The target was a carrier domain-containing protein from Devosia, and the sequence used here may be just one domain of it. The site was a mostly helical surface with a few adjoining loop residues, and the binder was a nanobody of 124 residues.

Target sequence: MSLDERACVIVGEALNCPGAIAIGADMSSVAAWDSLGHMAIVAGIENELGRNLTAEQIASITSVRRVAELLGG

Starting nanobody: QVQLQESGGGLVQAGGSLRLSCAASGRTSSNFYMGWFRQAPGKEREFVAAVKISGGSPYYADSVKGRFTISRDNAKNTVFLQMNSLKPEDTAVYYCAGLDVTTRGGSSSKDWYWGKGTQVTVSS

Predicted structure:
Amino acid sequence: MSLDERACVIVGEALNCPGAIAIGADMSSVAAWDSLGHMAIVAGIENELGRNLTAEQIASITSVRRVAELLGG
Amino acid sequence: QVQLQESGGGLVQAGGSLRLSCAASGRTSSNFYMGWFRQAPGKEREFVAAVKISGGSPYYADSVKGRFTISRDNAKNTVFLQMNSLKPEDTAVYYCAGLDVTTRGGSSSKDWYWGKGTQVTVSS
């Protein structure tokens, strides 16, 4: 599974929108991406990576593409 | 399966401070997050602060940055919210929230837990 596909899955599961999240989605295009959703996305990324994100990285999570970047690096 | 118990709410004058605490009991994973949300009358519930219990950087809503600090006692699965420089706009019911994230069969599941809430009232 590509990093882009994995990012879509992580965000979709976090927002209770499985299969409905495209790589081009962001906070402005997804109504479910509110503050609860953001917390769930952070948790999903850290669970996948097995390590913590920095506060700067957490603040940067505003799009699915950014999630994919964080998974790669 | 997780229960959250809040304490520390009350009445305080503007400019004052309060310290909230929330203890989690029950089984949690190593990927457990705790934090605070608040709801004022006639407004939607809003995020205040959160932190992963096992470690990591806390994060805050912009409206409280620099005034509120979340901290944890990882030995007791407890978080604290130190609220300084309180304003009447901070008046709300403050809810402890817990989020437990686990991976099963290649997909993750998440479980949300909520405390009963504690009233914080800031008088002018």

All structures and binding effects below came from computation rather than measurement. Residues are numbered sequentially along each chain, not by an antibody scheme. Each trial made replacements in the best nanobody so far, called the baseline, and was compared with it.

The first trial was S107T/S108G, in CDR3. The binder's Ser107 had no steady contact, while Ser108 hydrogen-bonded to target Glu13. Swapping in the pair was predicted to leave an equally good binder, so the baseline stayed. Thr107 remained unengaged, Gly108 only grazed Glu13, and the salt bridge from binder Lys52 to target Glu46 disappeared. Neither lost bond seemed essential at this stage.

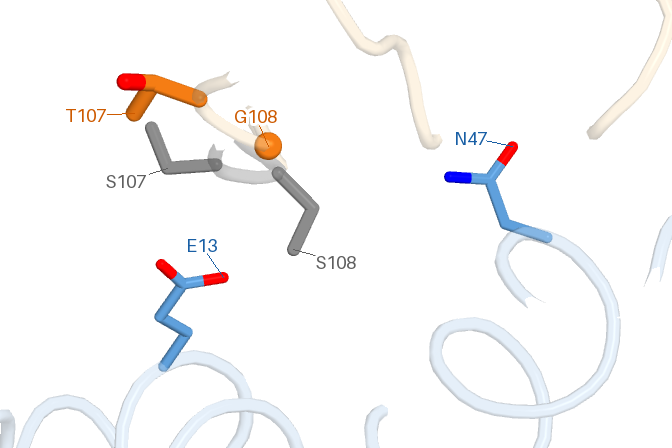
S108G and S107T with target Glu13 and Asn47, showing old side chains in gray, new ones in orange and target residues in blue. Only one of the repeated predictions is pictured each time, with dashes for its possible hydrogen bonds; the text follows the consensus of the predictions, so the two can differ.

Trial 2 combined L99Y/S107L, replacing the idle Ser107 and a CDR3 leucine that rested on target Met39 and Ala40. Following the change, predicted binding was essentially unaltered, and the baseline stood. Tyr99 lay on target Ala40 and Ala43, and Leu107 found no partner. Binder Lys52, Ser108 and Lys110 each gave up a contact, so the larger ring may have rearranged the fit without improving it.

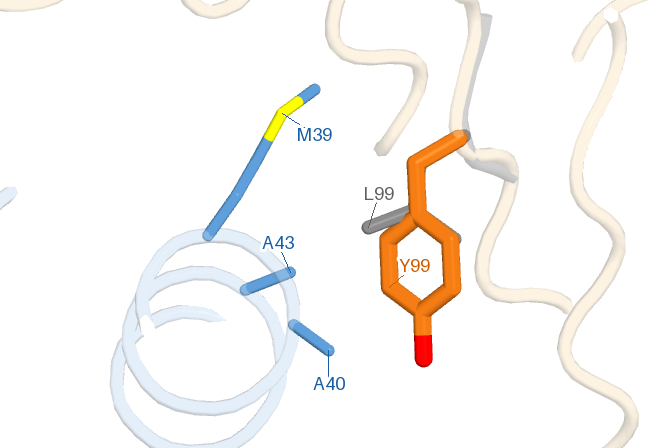
L99Y with target Met39, Ala40 and Ala43.

R104P/K110Y came next, also in CDR3. The binder's Arg104 made no lasting contact, while Lys110 lay on target Ala14 and Ala40 and hydrogen-bonded to Asn16. The computed verdict was favorable, and this design became the baseline. Tyr110 gave up the hydrogen bond but spread across target Glu13, Ala14, Ala40 and Gly44. Alanine and glycine leave a shallow surface that a flat ring can cover, which probably explained the gain. Pro104 stayed off the target, though it might have helped by stiffening the loop.

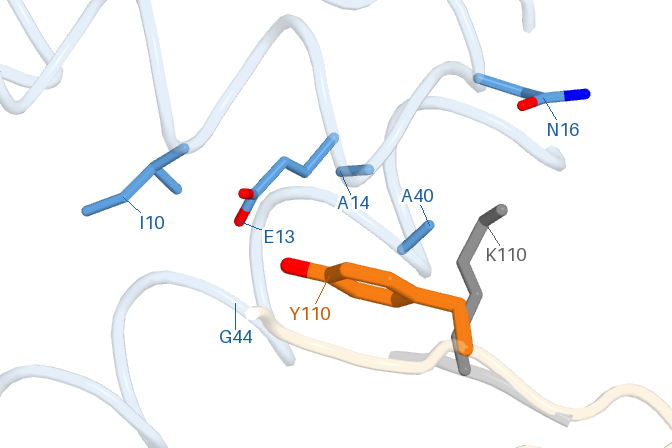
K110Y with target Glu13, Ala14, Asn16, Ala40 and Gly44.

Trial 4, T103E/Y110L, replaced that tyrosine and a CDR3 threonine that hydrogen-bonded to target Asn47. This binder was expected to bind far less avidly than the baseline and was dropped. Glu103 only brushed Asn47, and Leu110 held on to target Ala14 alone. The lost bond and the reduced coverage could both have contributed.

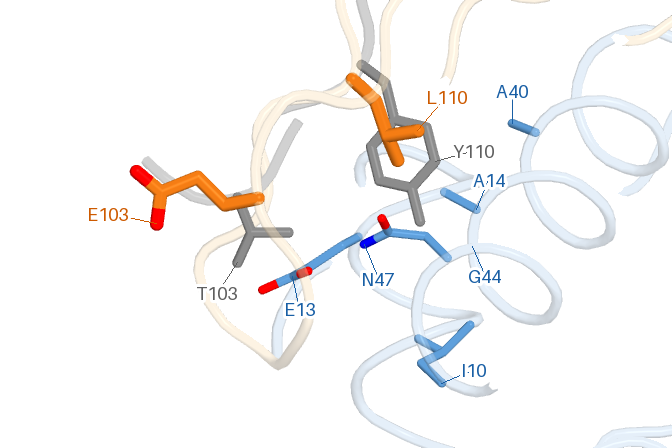
Y110L and T103E with target Glu13, Ala14, Ala40, Gly44 and Asn47.

In S107K/Y110L, the same leucine came with a change to binder Ser107, which by now lightly touched target Glu13. Per the model, the pair probably lowered affinity, and it was set aside. Lys107 made no steady contact, while Leu110 reached target Ala14 and Ala40 but missed Glu13 and Gly44. This suggested that leucine covered too little of the patch, and that T103E had added to the steeper fall in trial 4.

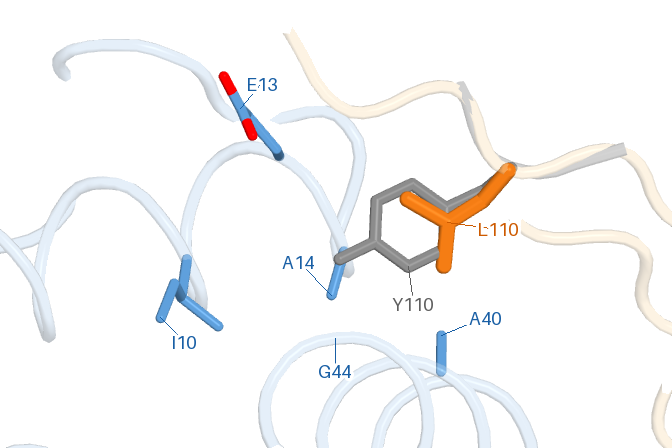
Y110L with target Glu13, Ala14, Ala40 and Gly44.

Trial 6 was T103V/W112N. Binder Thr103 bonded to target Asn47, and Trp112, late in CDR3, lay against target Leu36, Met39 and Ala40. The result was a far weaker predicted hit than the baseline, and it was discarded. Val103, lacking a hydroxyl, only grazed Asn47, and Asn112 scarcely reached Leu36. Binder Phe37 and Ala50 also came off Met39, and Tyr33 stopped packing on target Glu46. A small polar side chain was probably a poor cover for this hydrophobic patch.

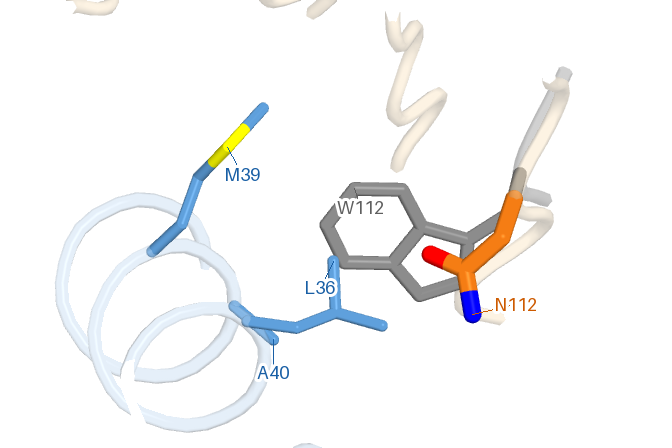
W112N with target Leu36, Met39 and Ala40.

Y110F/W112D then altered two binder rings together, the tyrosine over target Ala14 and Gly44 and the tryptophan over Leu36 and Met39. Swapping them in was predicted to leave a much weaker binder, so neither was kept. Phe110 preserved all the tyrosine's packing, whereas Asp112 had no stable contact. That pointed to position 112, where a short, charged side chain faced a greasy surface.

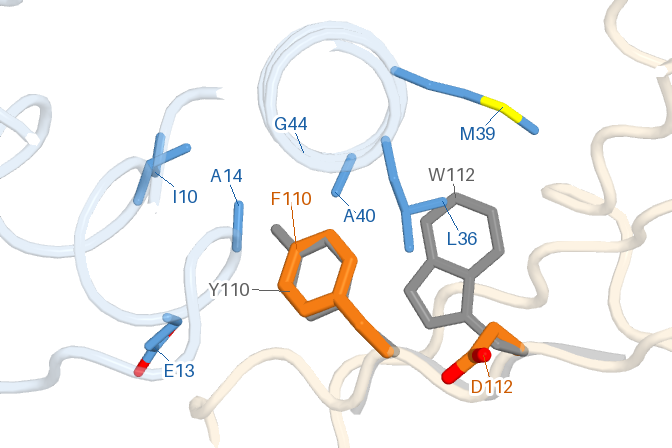
Y110F and W112D with target Glu13, Ala14, Leu36, Met39, Ala40 and Gly44.

Trial 8 moved to CDR2 with A50R/Y59F. The binder's Ala50 touched target Met39, and Tyr59 sat on target Val42 and Ile58. Following these replacements, predicted binding was enhanced, and both entered the baseline. Arg50 still leaned on Met39, and Phe59 settled against target His38, Ala55, Ile58 and Ala59, although binder Tyr33 lost its packing on target Glu46. Shedding the hydroxyl may have suited this largely nonpolar spot, and arginine brought positive charge near Glu46, but the two effects could not be separated.

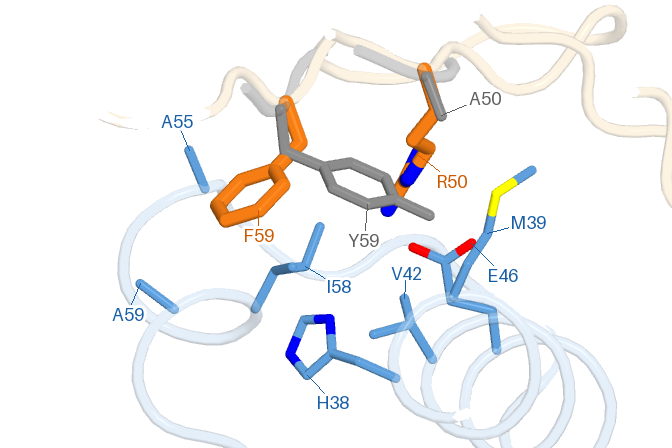
Y59F and A50R with target His38, Met39, Glu46, Ala55, Ile58 and Ala59.

N31R/G56L replaced a CDR1 asparagine that hydrogen-bonded to target Asn47 and a CDR2 glycine that skimmed target Asn52. The computed verdict was strongly unfavorable, and the baseline was retained. Arg31 packed on Asn47 without the bond, and Leu56 still hardly met Asn52. Binder Lys52 gained a salt bridge to target Glu46, but Gly55 lost its backbone bond to Asn52, and Phe37 and Phe59 shed some packing. Leucine may have strained a turn that relied on glycine's flexibility, or arginine may have been too bulky.

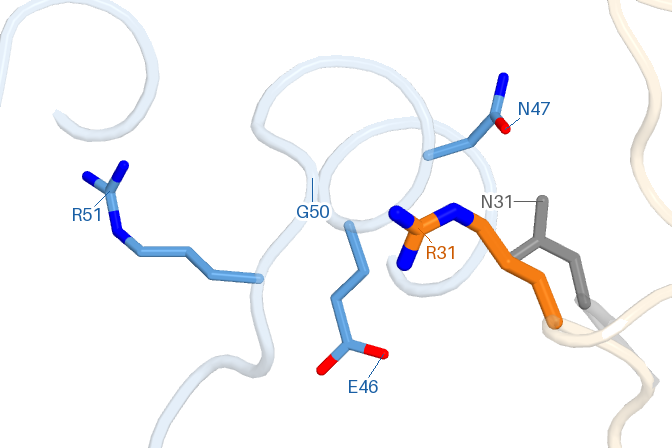
N31R with target Glu46, Asn47, Gly50 and Arg51.

Trial 10 was S108G/Y110R. Binder Ser108 now only brushed target Glu13 and Asn47, while Tyr110 still covered its shallow patch. The variant was expected to bind much less avidly than the baseline and went no further. Gly108 lost contact, and Arg110 merely skimmed target Ile10, Ala14, Ala40 and Gly44. Since S108G had been tolerated in trial 1, the likelier cause was a flexible, charged chain standing in for the ring.

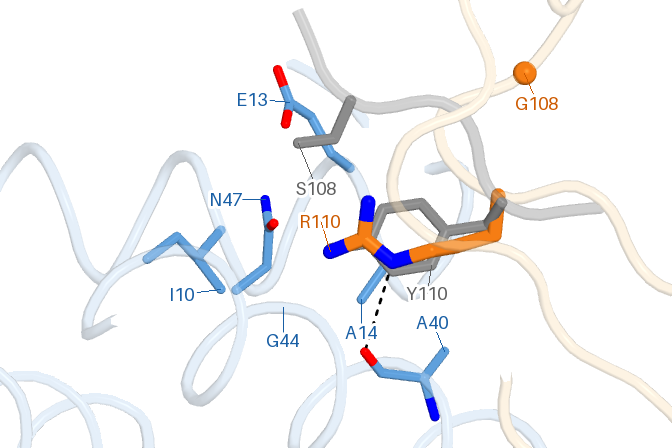
Y110R and S108G with target Ile10, Glu13, Ala14, Ala40, Gly44 and Asn47.

S108D/Y110G changed the same serine beside target Glu13 and the same tyrosine over Ala14 and Ala40. Per the model, affinity probably fell sharply, and the baseline stayed. The variant could not be placed on the target with confidence, so its contacts were unknown. Glycine removed the ring entirely and aspartate may have repelled Glu13, but both explanations were tentative.

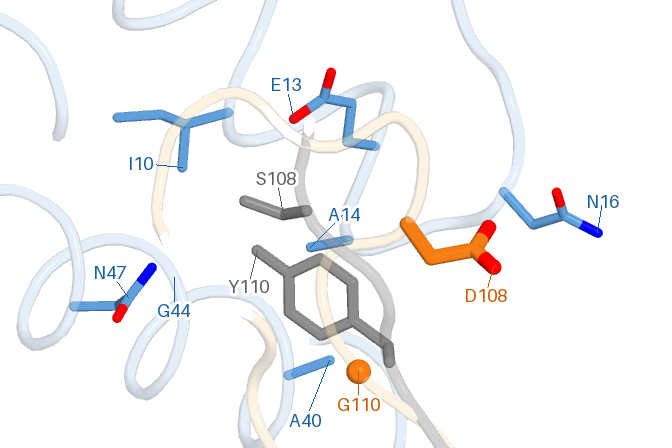
Y110G and S108D, with the variant laid onto the earlier design's pose, near target Glu13, Ala14, Ala40, Gly44 and Asn47.

Trial 12, G55N/Y110V, replaced the tyrosine along with the CDR2 glycine whose backbone bonded to target Asn52. It was a far weaker predicted hit and was not kept. Asn55 maintained a hydrogen bond to Asn52, but Val110 touched only target Glu13 and Ala14. Binder Arg50 gained a salt bridge to target Glu46, and Ser57 a bond to Asn52, yet these apparently could not offset leaving target Ala40 and Gly44 uncovered.

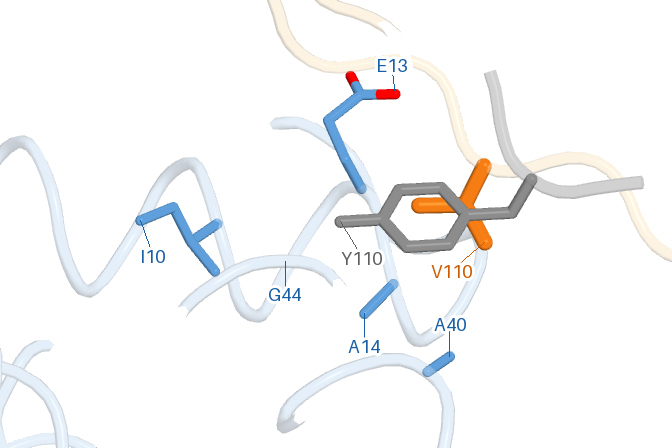
Y110V with target Glu13, Ala14, Ala40 and Gly44.

N31T/S109R changed the binder's Asn31, bonded to target Asn47, and Ser109, which had no steady partner. Swapping in the pair was predicted to give a stronger binder, and it became the baseline. Neither new residue held a contact, but neighboring binder Phe32 now lay on target Ala43, Glu46 and Asn47. Meanwhile, binder Phe37 and Arg50 left target Met39, and Phe59 left Ala59. The benefit was probably indirect, perhaps a CDR1 shift that brought Phe32 in, though Arg109 might also have complemented the target's net negative charge.

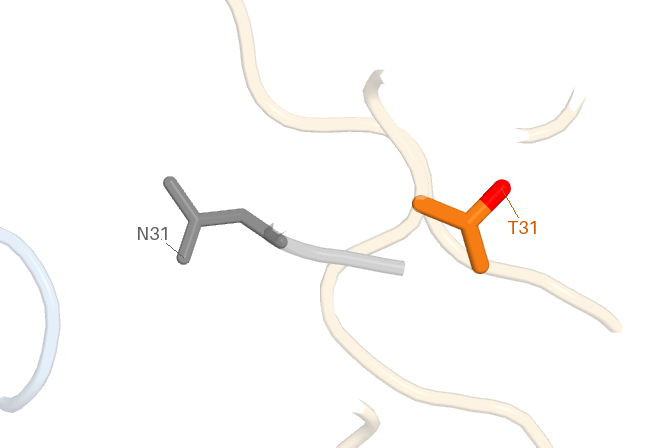
N31T, with the old binder laid onto the new pose and no target residue close enough to be drawn.

Trial 14 was R50K/G56F. In this baseline, binder Arg50 formed a salt bridge with target Glu46, and Gly56 lay at the edge of target Asn52. Following the change, predicted binding was reduced, and the baseline held. Lys50 packed on target Met39 without the bridge, and Phe56 found no partner. Lysine may have lacked arginine's reach, although bulk at position 56 was again a suspect.

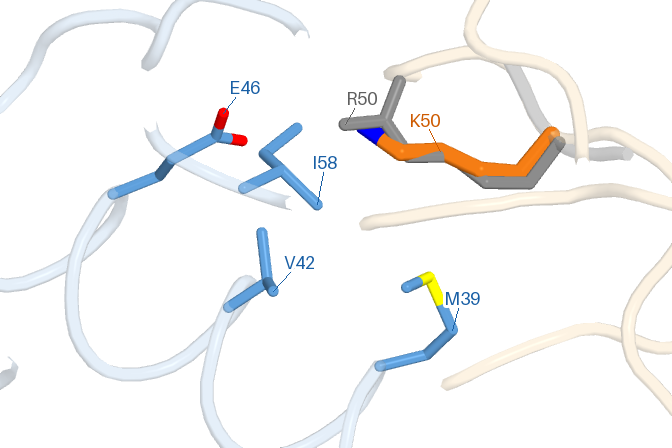
R50K with target Met39, Val42, Glu46 and Ile58.

K52Q/Y110I replaced the tyrosine over the shallow patch and a CDR2 lysine that salt-bridged target Glu46 and hydrogen-bonded to Asn52. The computed verdict was heavily unfavorable, so both were rejected. Gln52 kept only the hydrogen bond, Ile110 reached only target Ala14 and Ala40, and binder Ser108 lost its backbone bond to target Glu13. New packing by binder Leu99 and Val101 apparently did not compensate for the missing charge and ring.

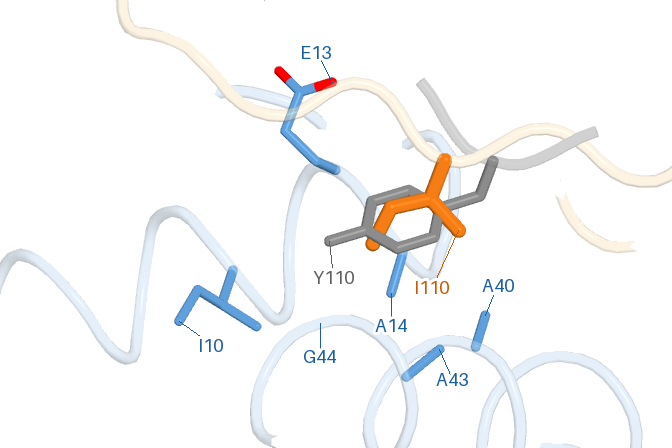
Y110I with target Glu13, Ala14, Ala40 and Gly44.

Trial 16 combined F59Y/W112N. The binder's Phe59 lay on target Met39, Ala55 and Ile58, and Trp112 on Leu36 and Met39. This design was expected to bind less avidly than the baseline and was not adopted. Tyr59 and Asn112 kept their other partners, but both lost Met39, as did binder Phe47. Binder Tyr33, Phe37 and Arg50 moved onto that methionine, seemingly without making up for the rings that had covered it.

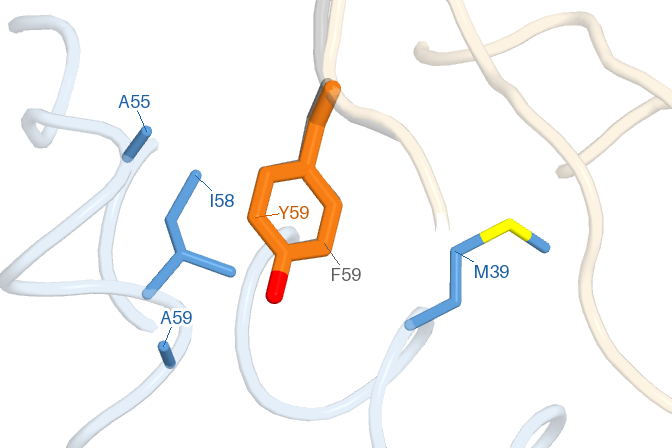
F59Y with target Met39, Ala55, Ile58 and Ala59.

The best design overall was therefore the one from trial 13, carrying N31T/A50R/Y59F/R104P/S109R/K110Y. It was predicted to bind far better than the starting nanobody, with a confidently modelled interface.

Final nanobody: QVQLQESGGGLVQAGGSLRLSCAASGRTSSTFYMGWFRQAPGKEREFVARVKISGGSPFYADSVKGRFTISRDNAKNTVFLQMNSLKPEDTAVYYCAGLDVTTPGGSSRYDWYWGKGTQVTVSS

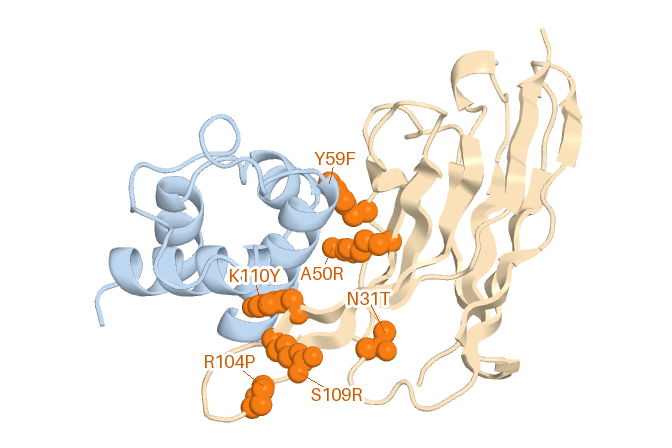
The whole final complex, with the target in pale blue, the binder in pale orange and side chains that differ from the start as orange spheres.

Replacements always came in pairs, so preferences at single positions remain inferences. Above all, the predictions favored aromatic cover. Binder position 110 called for a flat ring across target Glu13, Ala14, Ala40 and Gly44. Tyrosine served, and phenylalanine made the same contacts, though only in a design that fared poorly. Trp112 covered target Leu36 and Met39, supported by framework Phe37, Phe47 and Trp114. Phe59 suited target Met39, Ala55 and Ile58, while Phe32 and Tyr33 lay over target Ala43.

Around that core, the predictions favored positive charge facing target Glu46, supplied by binder Arg50 and Lys52, and hydrogen bonds to target Asn52 from Lys52 and the Gly55 backbone. They argued against aliphatic, charged or tiny residues at binder position 110 and small polar or acidic ones at 112, and less firmly against bulk at 56 or replacing Thr103. Positions 99 and 107 appeared more forgiving.